Side-chain substitutions in a minibinder against a Methanofollis Fe-S protein

The target was an Fe-S-cluster containing protein from Methanofollis, or possibly one domain of it, and the starting design was a helical minibinder of 70 residues. All structures and all changes in binding described here were computed, not measured.

Target sequence: MREEPFTCTFCGKCCMGFGRYITIIKRTGPQEYRCQETITRQEFTAKVEAEYLPFFGRPSVQWSRPTACPFLREDSGRYICTIYSYRPDFCRDYVCARMRVLKDGEIAGELKGRRTLKTDDRRLQRVWDDEIGPLSLPDPEWEVEADRILSGAGYETVWYRQQED

Starting design: SPSEERSARILRLLDEIERYQRRIRGSPRMARSLQIIRRRVEAREYSPEELEEVEEFLQIMLNEVIARSQ

Co-folded model of the target and the binder:
Amino acid sequence: MREEPFTCTFCGKCCMGFGRYITIIKRTGPQEYRCQETITRQEFTAKVEAEYLPFFGRPSVQWSRPTACPFLREDSGRYICTIYSYRPDFCRDYVCARMRVLKDGEIAGELKGRRTLKTDDRRLQRVWDDEIGPLSLPDPEWEVEADRILSGAGYETVWYRQQED
Amino acid sequence: SPSEERSARILRLLDEIERYQRRIRGSPRMARSLQIIRRRVEAREYSPEELEEVEEFLQIMLNEVIARSQ
């Protein structure tokens, strides 16, 4: 099984809701900010990444969605976290997909819950419903068997684990 | 009192989230954040307005860990 650190697809759903808990205290340098996560009161330093600087000057998503993160920006349907590498603990710990199913390098589906597939690929949905959904296995064995079935159907899978400190 | 009732609900939410986190192999960072919240609630370090936000945040977290563990 292929395992990797989680990578955001820029859908924005979590950043539009969880961002309300991030407060900018002050600017501490060029594109660098001291922030607070308001629930725990922990402070962190956020820096706008160089590759996202062109987007950072755009109107903030927060202007139309007040619960959105102040660092969130929209570009062509993508919602970009402009401080991605500097995210606070709860943002780094939130993993919105356990596994992604790939076909020819593109996302065909995502495992969103323990065993819930989200996909627009009708063939993948049929393979899931017919061969994976009926499995009655403990989680470790279920993951191995699901991976085997998807691979045999011509898909590649990537499993995400939360990295330790 | 309303604040005491909310604090009790928050402590129950923390317990439930921790149970799910153990089953889905939750992160040590999240565990530390939950302990910080628990300590502050027990020490009465949140205002009534802050308790409301804490409860809302934890309800969101619980919904997400339930979805991941279904």

The binder faced the target with its second and third helices. On helix 2, Arg29 paired with target Asp89 and Asp165, while Ile36 and Ile37 covered the target stretch from Ile39 to Gln42. On helix 3, Glu50 and Glu56 formed salt bridges with target Arg41 and Arg20, and Val54, Phe57, Ile60 and Glu64 lay along a largely hydrophobic surface made of target Ile39, Tyr21, Phe90, Phe18 and Tyr94. Each round altered the reference, meaning the best design so far, and was compared with it.

Round 1. Gln70Asn was predicted to make no difference. At the binder's C-terminus, glutamine had grazed target Arg114, whereas the shorter asparagine rested against target Asp139. Binder Arg68 also gained a hydrogen bond to target Gln162, without evident benefit. The starting design remained the reference.

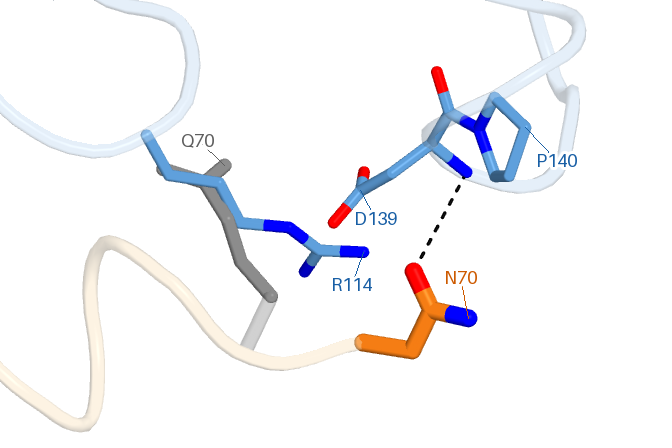
Gln70Asn near target Arg114, Asp139 and Pro140, with the old binder laid onto the new pose, the old side chain gray, the new one orange and target residues blue. Here and below, any dashes link polar atoms that lie close in one sampled model; the text follows the consensus of the predictions, so the two can differ.

Round 2. The Val54Ala variant, modelled with the target, appeared to be a stronger binder. Both side chains on helix 3 touched target Ile39, so the contacts alone did not explain the gain. Alanine favors helices more than β-branched valine does, and its smaller size may have let the helix settle against the target loop. This variant became the reference.

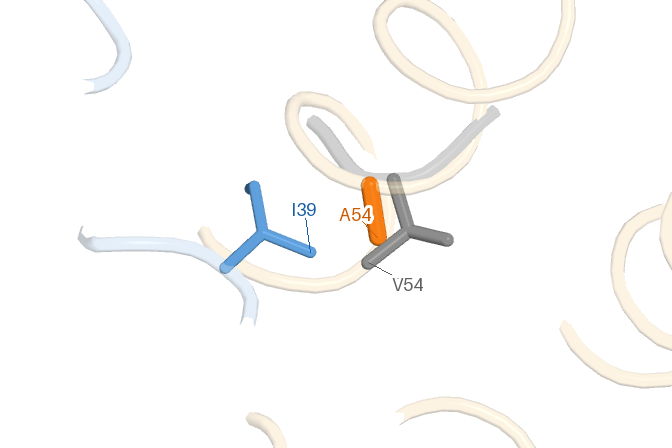
Val54Ala beside target Ile39.

Round 3. Glu64Asn was expected to improve affinity greatly. Glutamate, late in helix 3, had packed against target Tyr94. Asparagine preserved that contact and added a hydrogen bond to the backbone of target Val95. Its short amide can donate such a bond, which a charged carboxylate cannot, and removing a negative charge near target Asp93 may also have helped. The substitution was carried forward.

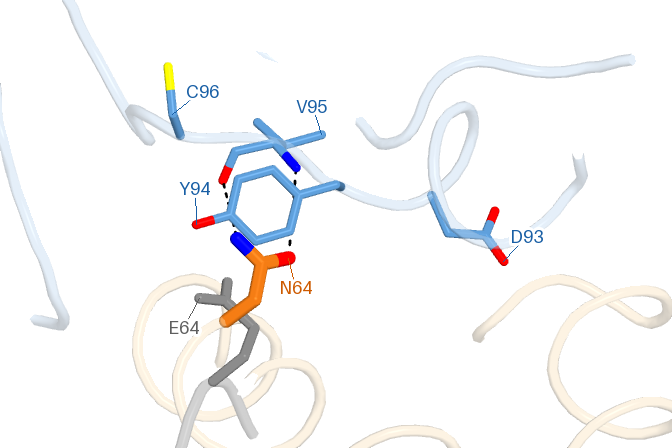
Glu64Asn beside target Asp93, Tyr94, Val95 and Cys96.

Round 4. For Glu4Asp + Glu56Asp, the prediction was no difference. Position 4, on helix 1, made no lasting target contact in either form. Asp56 kept the salt bridge to target Arg20 and packed against it, and binder Glu53 also paired with that arginine. Either acid seemed adequate at 56, and the reference stood.

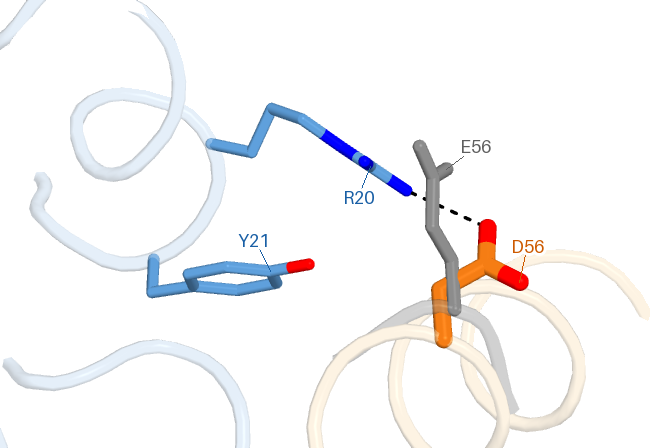
Glu56Asp with target Arg20 and Tyr21.

Round 5. The Met61Phe variant was modelled as binding about as well as the reference. Methionine on helix 3 had lain against target Tyr94, whereas the ring met target Asp93. Binder Arg29 gained a backbone hydrogen bond to Asp93 but also approached the like-charged target Arg92. These changes may have offset one another, and methionine was retained.

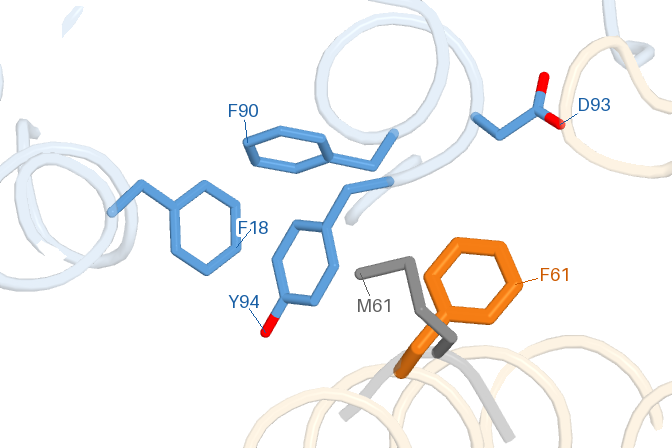
Met61Phe among target Phe18, Phe90, Asp93 and Tyr94.

Round 6. Ile36Leu left predicted affinity as it was. Isoleucine on helix 2 had touched target Thr40 and Gln42, while leucine reached only Gln42. The Thr40 contact was apparently dispensable at this position. The reference was unchanged.

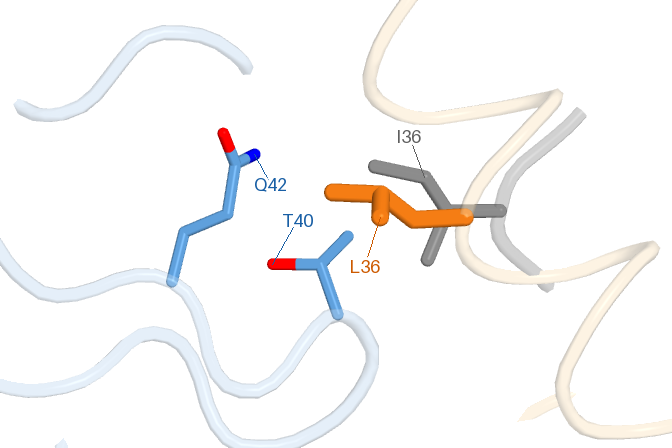
Ile36Leu next to target Thr40 and Gln42.

Round 7. Asn64Lys gave a far worse prediction. Lysine lay against target Asp93, giving up both the Tyr94 contact and the hydrogen bond to the Val95 backbone, and binder Met61 also lost touch with Tyr94. The long, charged chain probably could not fit where the compact amide had. Asn64 stayed.

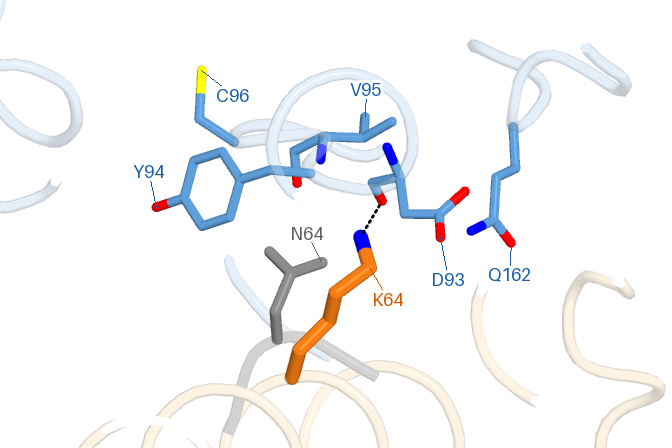
Asn64Lys near target Asp93, Tyr94, Val95 and Cys96.

Round 8. The Ser69Tyr variant seemed no different as a binder in the model. Serine, at the end of helix 3, had no persistent partner, and tyrosine merely brushed target Gln162. The ring presumably buried too little surface to matter, and it was not adopted.

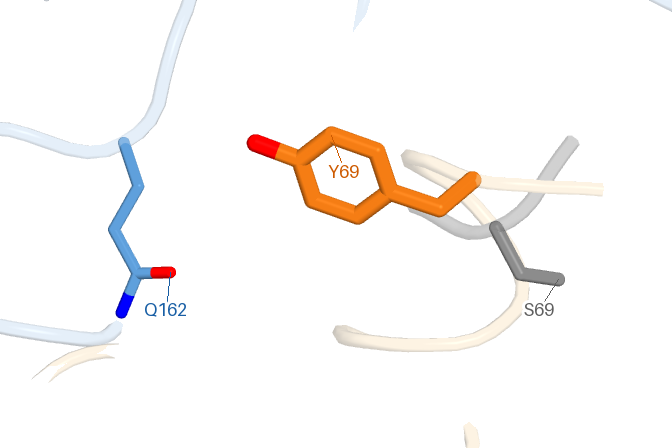
Ser69Tyr near target Gln162.

Round 9. Phe57Ile + Arg68Gln was predicted to weaken affinity greatly. Both positions lie on helix 3. Phenylalanine had spanned target Tyr21, Ile39 and Phe90, but isoleucine no longer reached Ile39. Gln68 kept arginine's hydrogen bond to the target Asp93 backbone and its packing on Val95, while losing the bond to Gln162. Binder Ala67 also parted from target Gly113. Either substitution could have been responsible, and both were discarded.

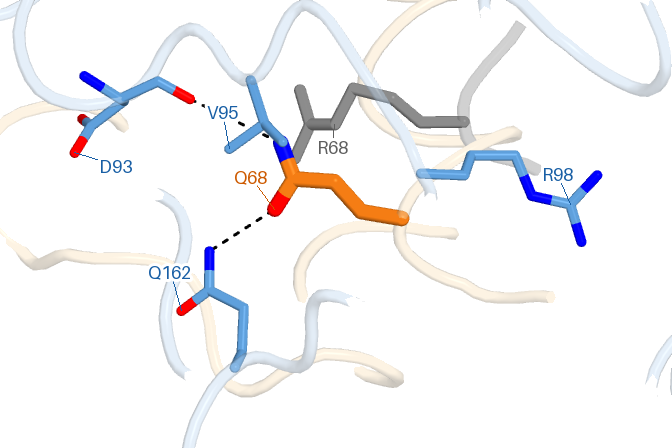
Arg68Gln with target Asp93, Val95, Arg98 and Gln162.

Round 10. For Glu45Trp + Phe57Met, the computed outcome was much weaker binding. Tryptophan, in the loop before helix 3, packed against target Arg41, which glutamate had only skimmed, and binder Arg40 lost its contact with that residue. Methionine reached the same target residues as Phe57, while binder Met61 moved from target Tyr94 to Phe90. A flexible chain may fill this site less well than a flat ring, but the effect of the tryptophan could not be separated. Neither was kept.

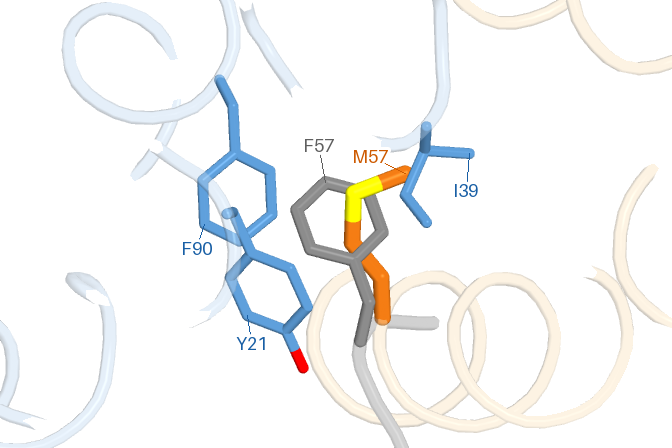
Phe57Met against target Tyr21, Ile39 and Phe90.

Round 11. The Arg68Pro variant was modelled as a weaker binder. Arginine's contacts with target Asp93, Val95 and Gln162 vanished and the pose shifted. Binder Asn64 traded its bond to the target Val95 backbone for one to Tyr94, and Ala67 left target Gly113. Proline lacks a backbone NH and probably distorted the end of the helix as well. The reference kept Arg68.

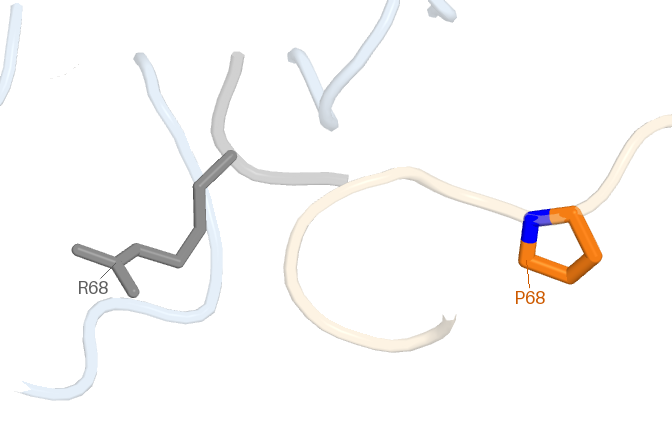
Arg68Pro, with the old binder laid onto the new pose and no target residue close enough to be drawn.

Round 12. Phe57Met + Asn64Ile lowered the expected affinity. Met57 retained the ring's partners and added target Glu37. Ile64 packed against target Asp93 and Tyr94, but its hydrocarbon side chain could not hydrogen-bond to Val95, and binder Met61 lost Tyr94. The missing bond was a plausible cause, although the change at 57 may have contributed. The pair was set aside.

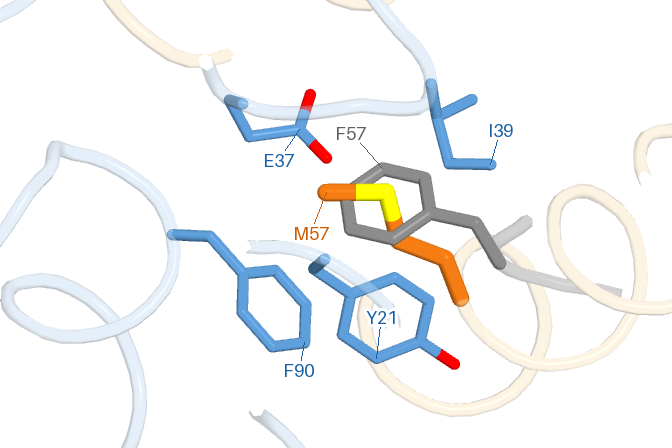
Phe57Met with target Tyr21, Glu37, Ile39 and Phe90.

Round 13. For Tyr46Pro, the prediction was no change in binding. The loop tyrosine had hydrogen-bonded to the backbone of target Ile39, whereas proline made no stable contact. Binder Arg40 took over bonding to that backbone, which may have compensated. The reference stood.

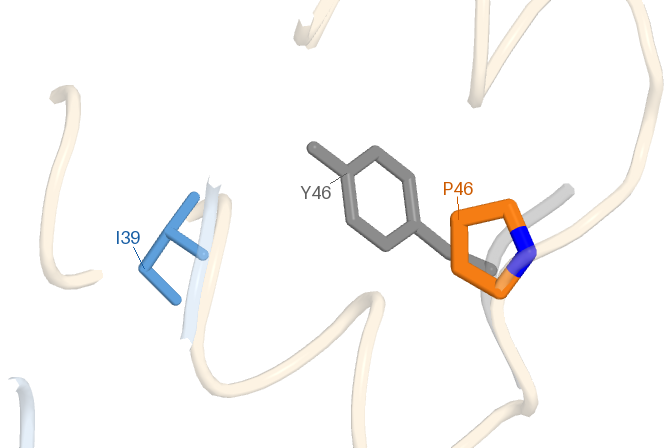
Tyr46Pro near target Ile39.

Round 14. The Glu45Leu + Phe57Leu variant appeared to bind more weakly in the model. Leu45 lost the faint contact with target Arg41, while Leu57 still touched target Tyr21, Ile39 and Phe90. The contacts thus explained little. Every variant lacking Phe57 had fared worse, suggesting a preference for the aromatic ring, though each carried a second substitution. This one was also dropped.

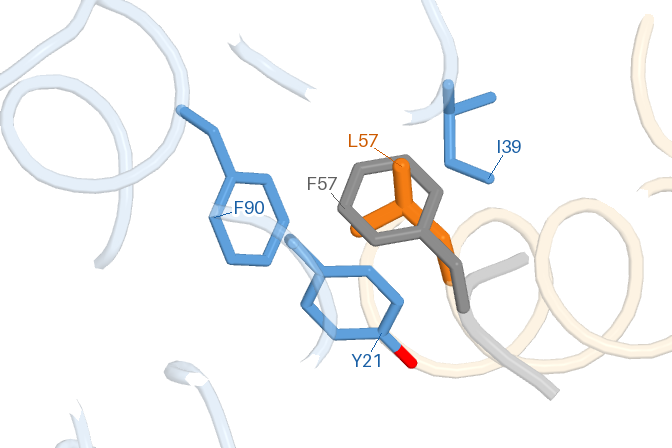
Phe57Leu against target Tyr21, Ile39 and Phe90.

Round 15. Arg25Asn + Ala67Met was predicted to improve affinity. Loop position 25 made no steady contact with the target before or after. Near the end of helix 3, alanine had touched only target Gly113, whereas methionine extended to Ala97 and Arg98 as well. The added packing was the likelier source of the gain, although neither substitution was tried alone. Both entered the reference.

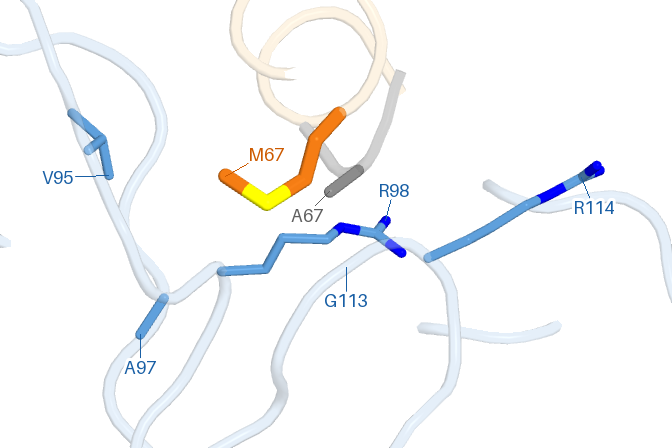
Ala67Met among target Val95, Ala97, Arg98, Gly113 and Arg114.

Round 16. For Ala54Leu, the computed result was weaker binding. Leucine still packed against target Ile39. Elsewhere, binder Ser33 lost its hydrogen bond to target Gln42, while binder Ser27 and Glu53 gained contacts. Leucine suits helices well, so its sharing valine's disadvantage against alanine pointed to limited room beside Ile39. Alanine was retained.

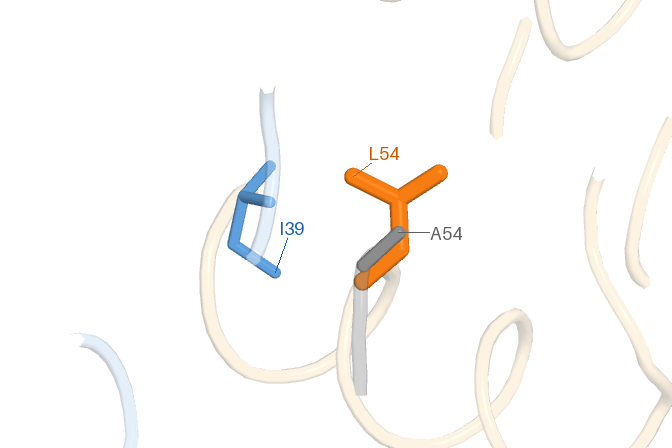
Ala54Leu beside target Ile39.

Round 17. The Ser33Leu variant, once modelled, seemed to bind no differently. On helix 2, serine's hydrogen bond to target Gln42 gave way to leucine packing against target Thr40 and Phe90. The polar and hydrophobic contacts were apparently of similar worth, and serine stayed.

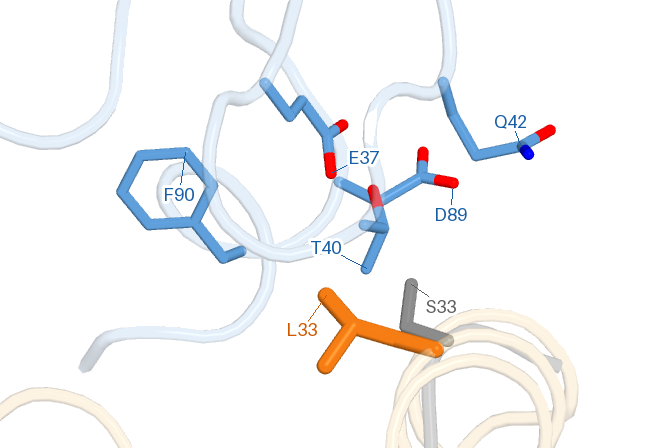
Ser33Leu surrounded by target Glu37, Thr40, Gln42, Asp89 and Phe90.

Round 18. Glu45Gln was expected to leave affinity unchanged. Acid and amide alike made only glancing contact with target Arg41, so the charge at this loop position seemed to contribute little. The reference was kept.

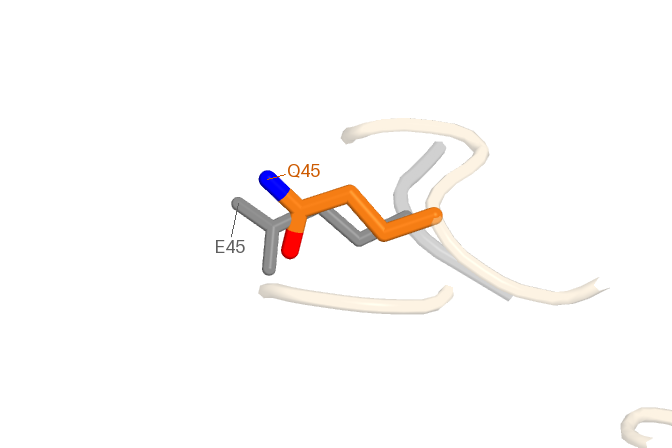
Glu45Gln, with no target residue close enough to be drawn.

The best design overall came from round 15 and carried Arg25Asn + Val54Ala + Glu64Asn + Ala67Met. It was predicted to bind far better than the starting design, and its interface was modelled with confidence.

Final design: SPSEERSARILRLLDEIERYQRRINGSPRMARSLQIIRRRVEAREYSPEELEEAEEFLQIMLNNVIMRSQ

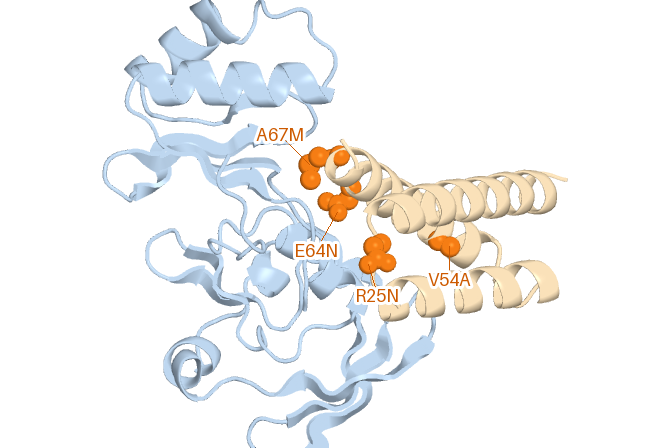
The final complex, with the target pale blue, the binder pale orange and the side chains that differ from the start shown as orange spheres.

Against this target, the predictions favored a closely fitted helix 3. The clearest preferences were for a small residue at 54 beside target Ile39 and a short amide at 64, able to pack against target Tyr94 and bond to the Val95 backbone. Paired substitutions suggested, less firmly, an aromatic ring at 57 among target Tyr21, Ile39 and Phe90, and a long hydrophobic side chain at 67 reaching target Ala97 and Arg98. Binder Arg68 held target Asp93 and Val95. Supporting these were acids at 50 and 56 facing target Arg41 and Arg20, Arg29 facing target Asp89, and hydrophobic packing from binder Met30, Ile36, Ile37, Ile60 and Met61. The substitutions tried at 33, 36, 46, 61, 69 and 70 made little difference. The predictions disfavored bulk at 54, lysine or glutamate at 64, proline at 68 and, with less certainty, an aliphatic replacement for Phe57.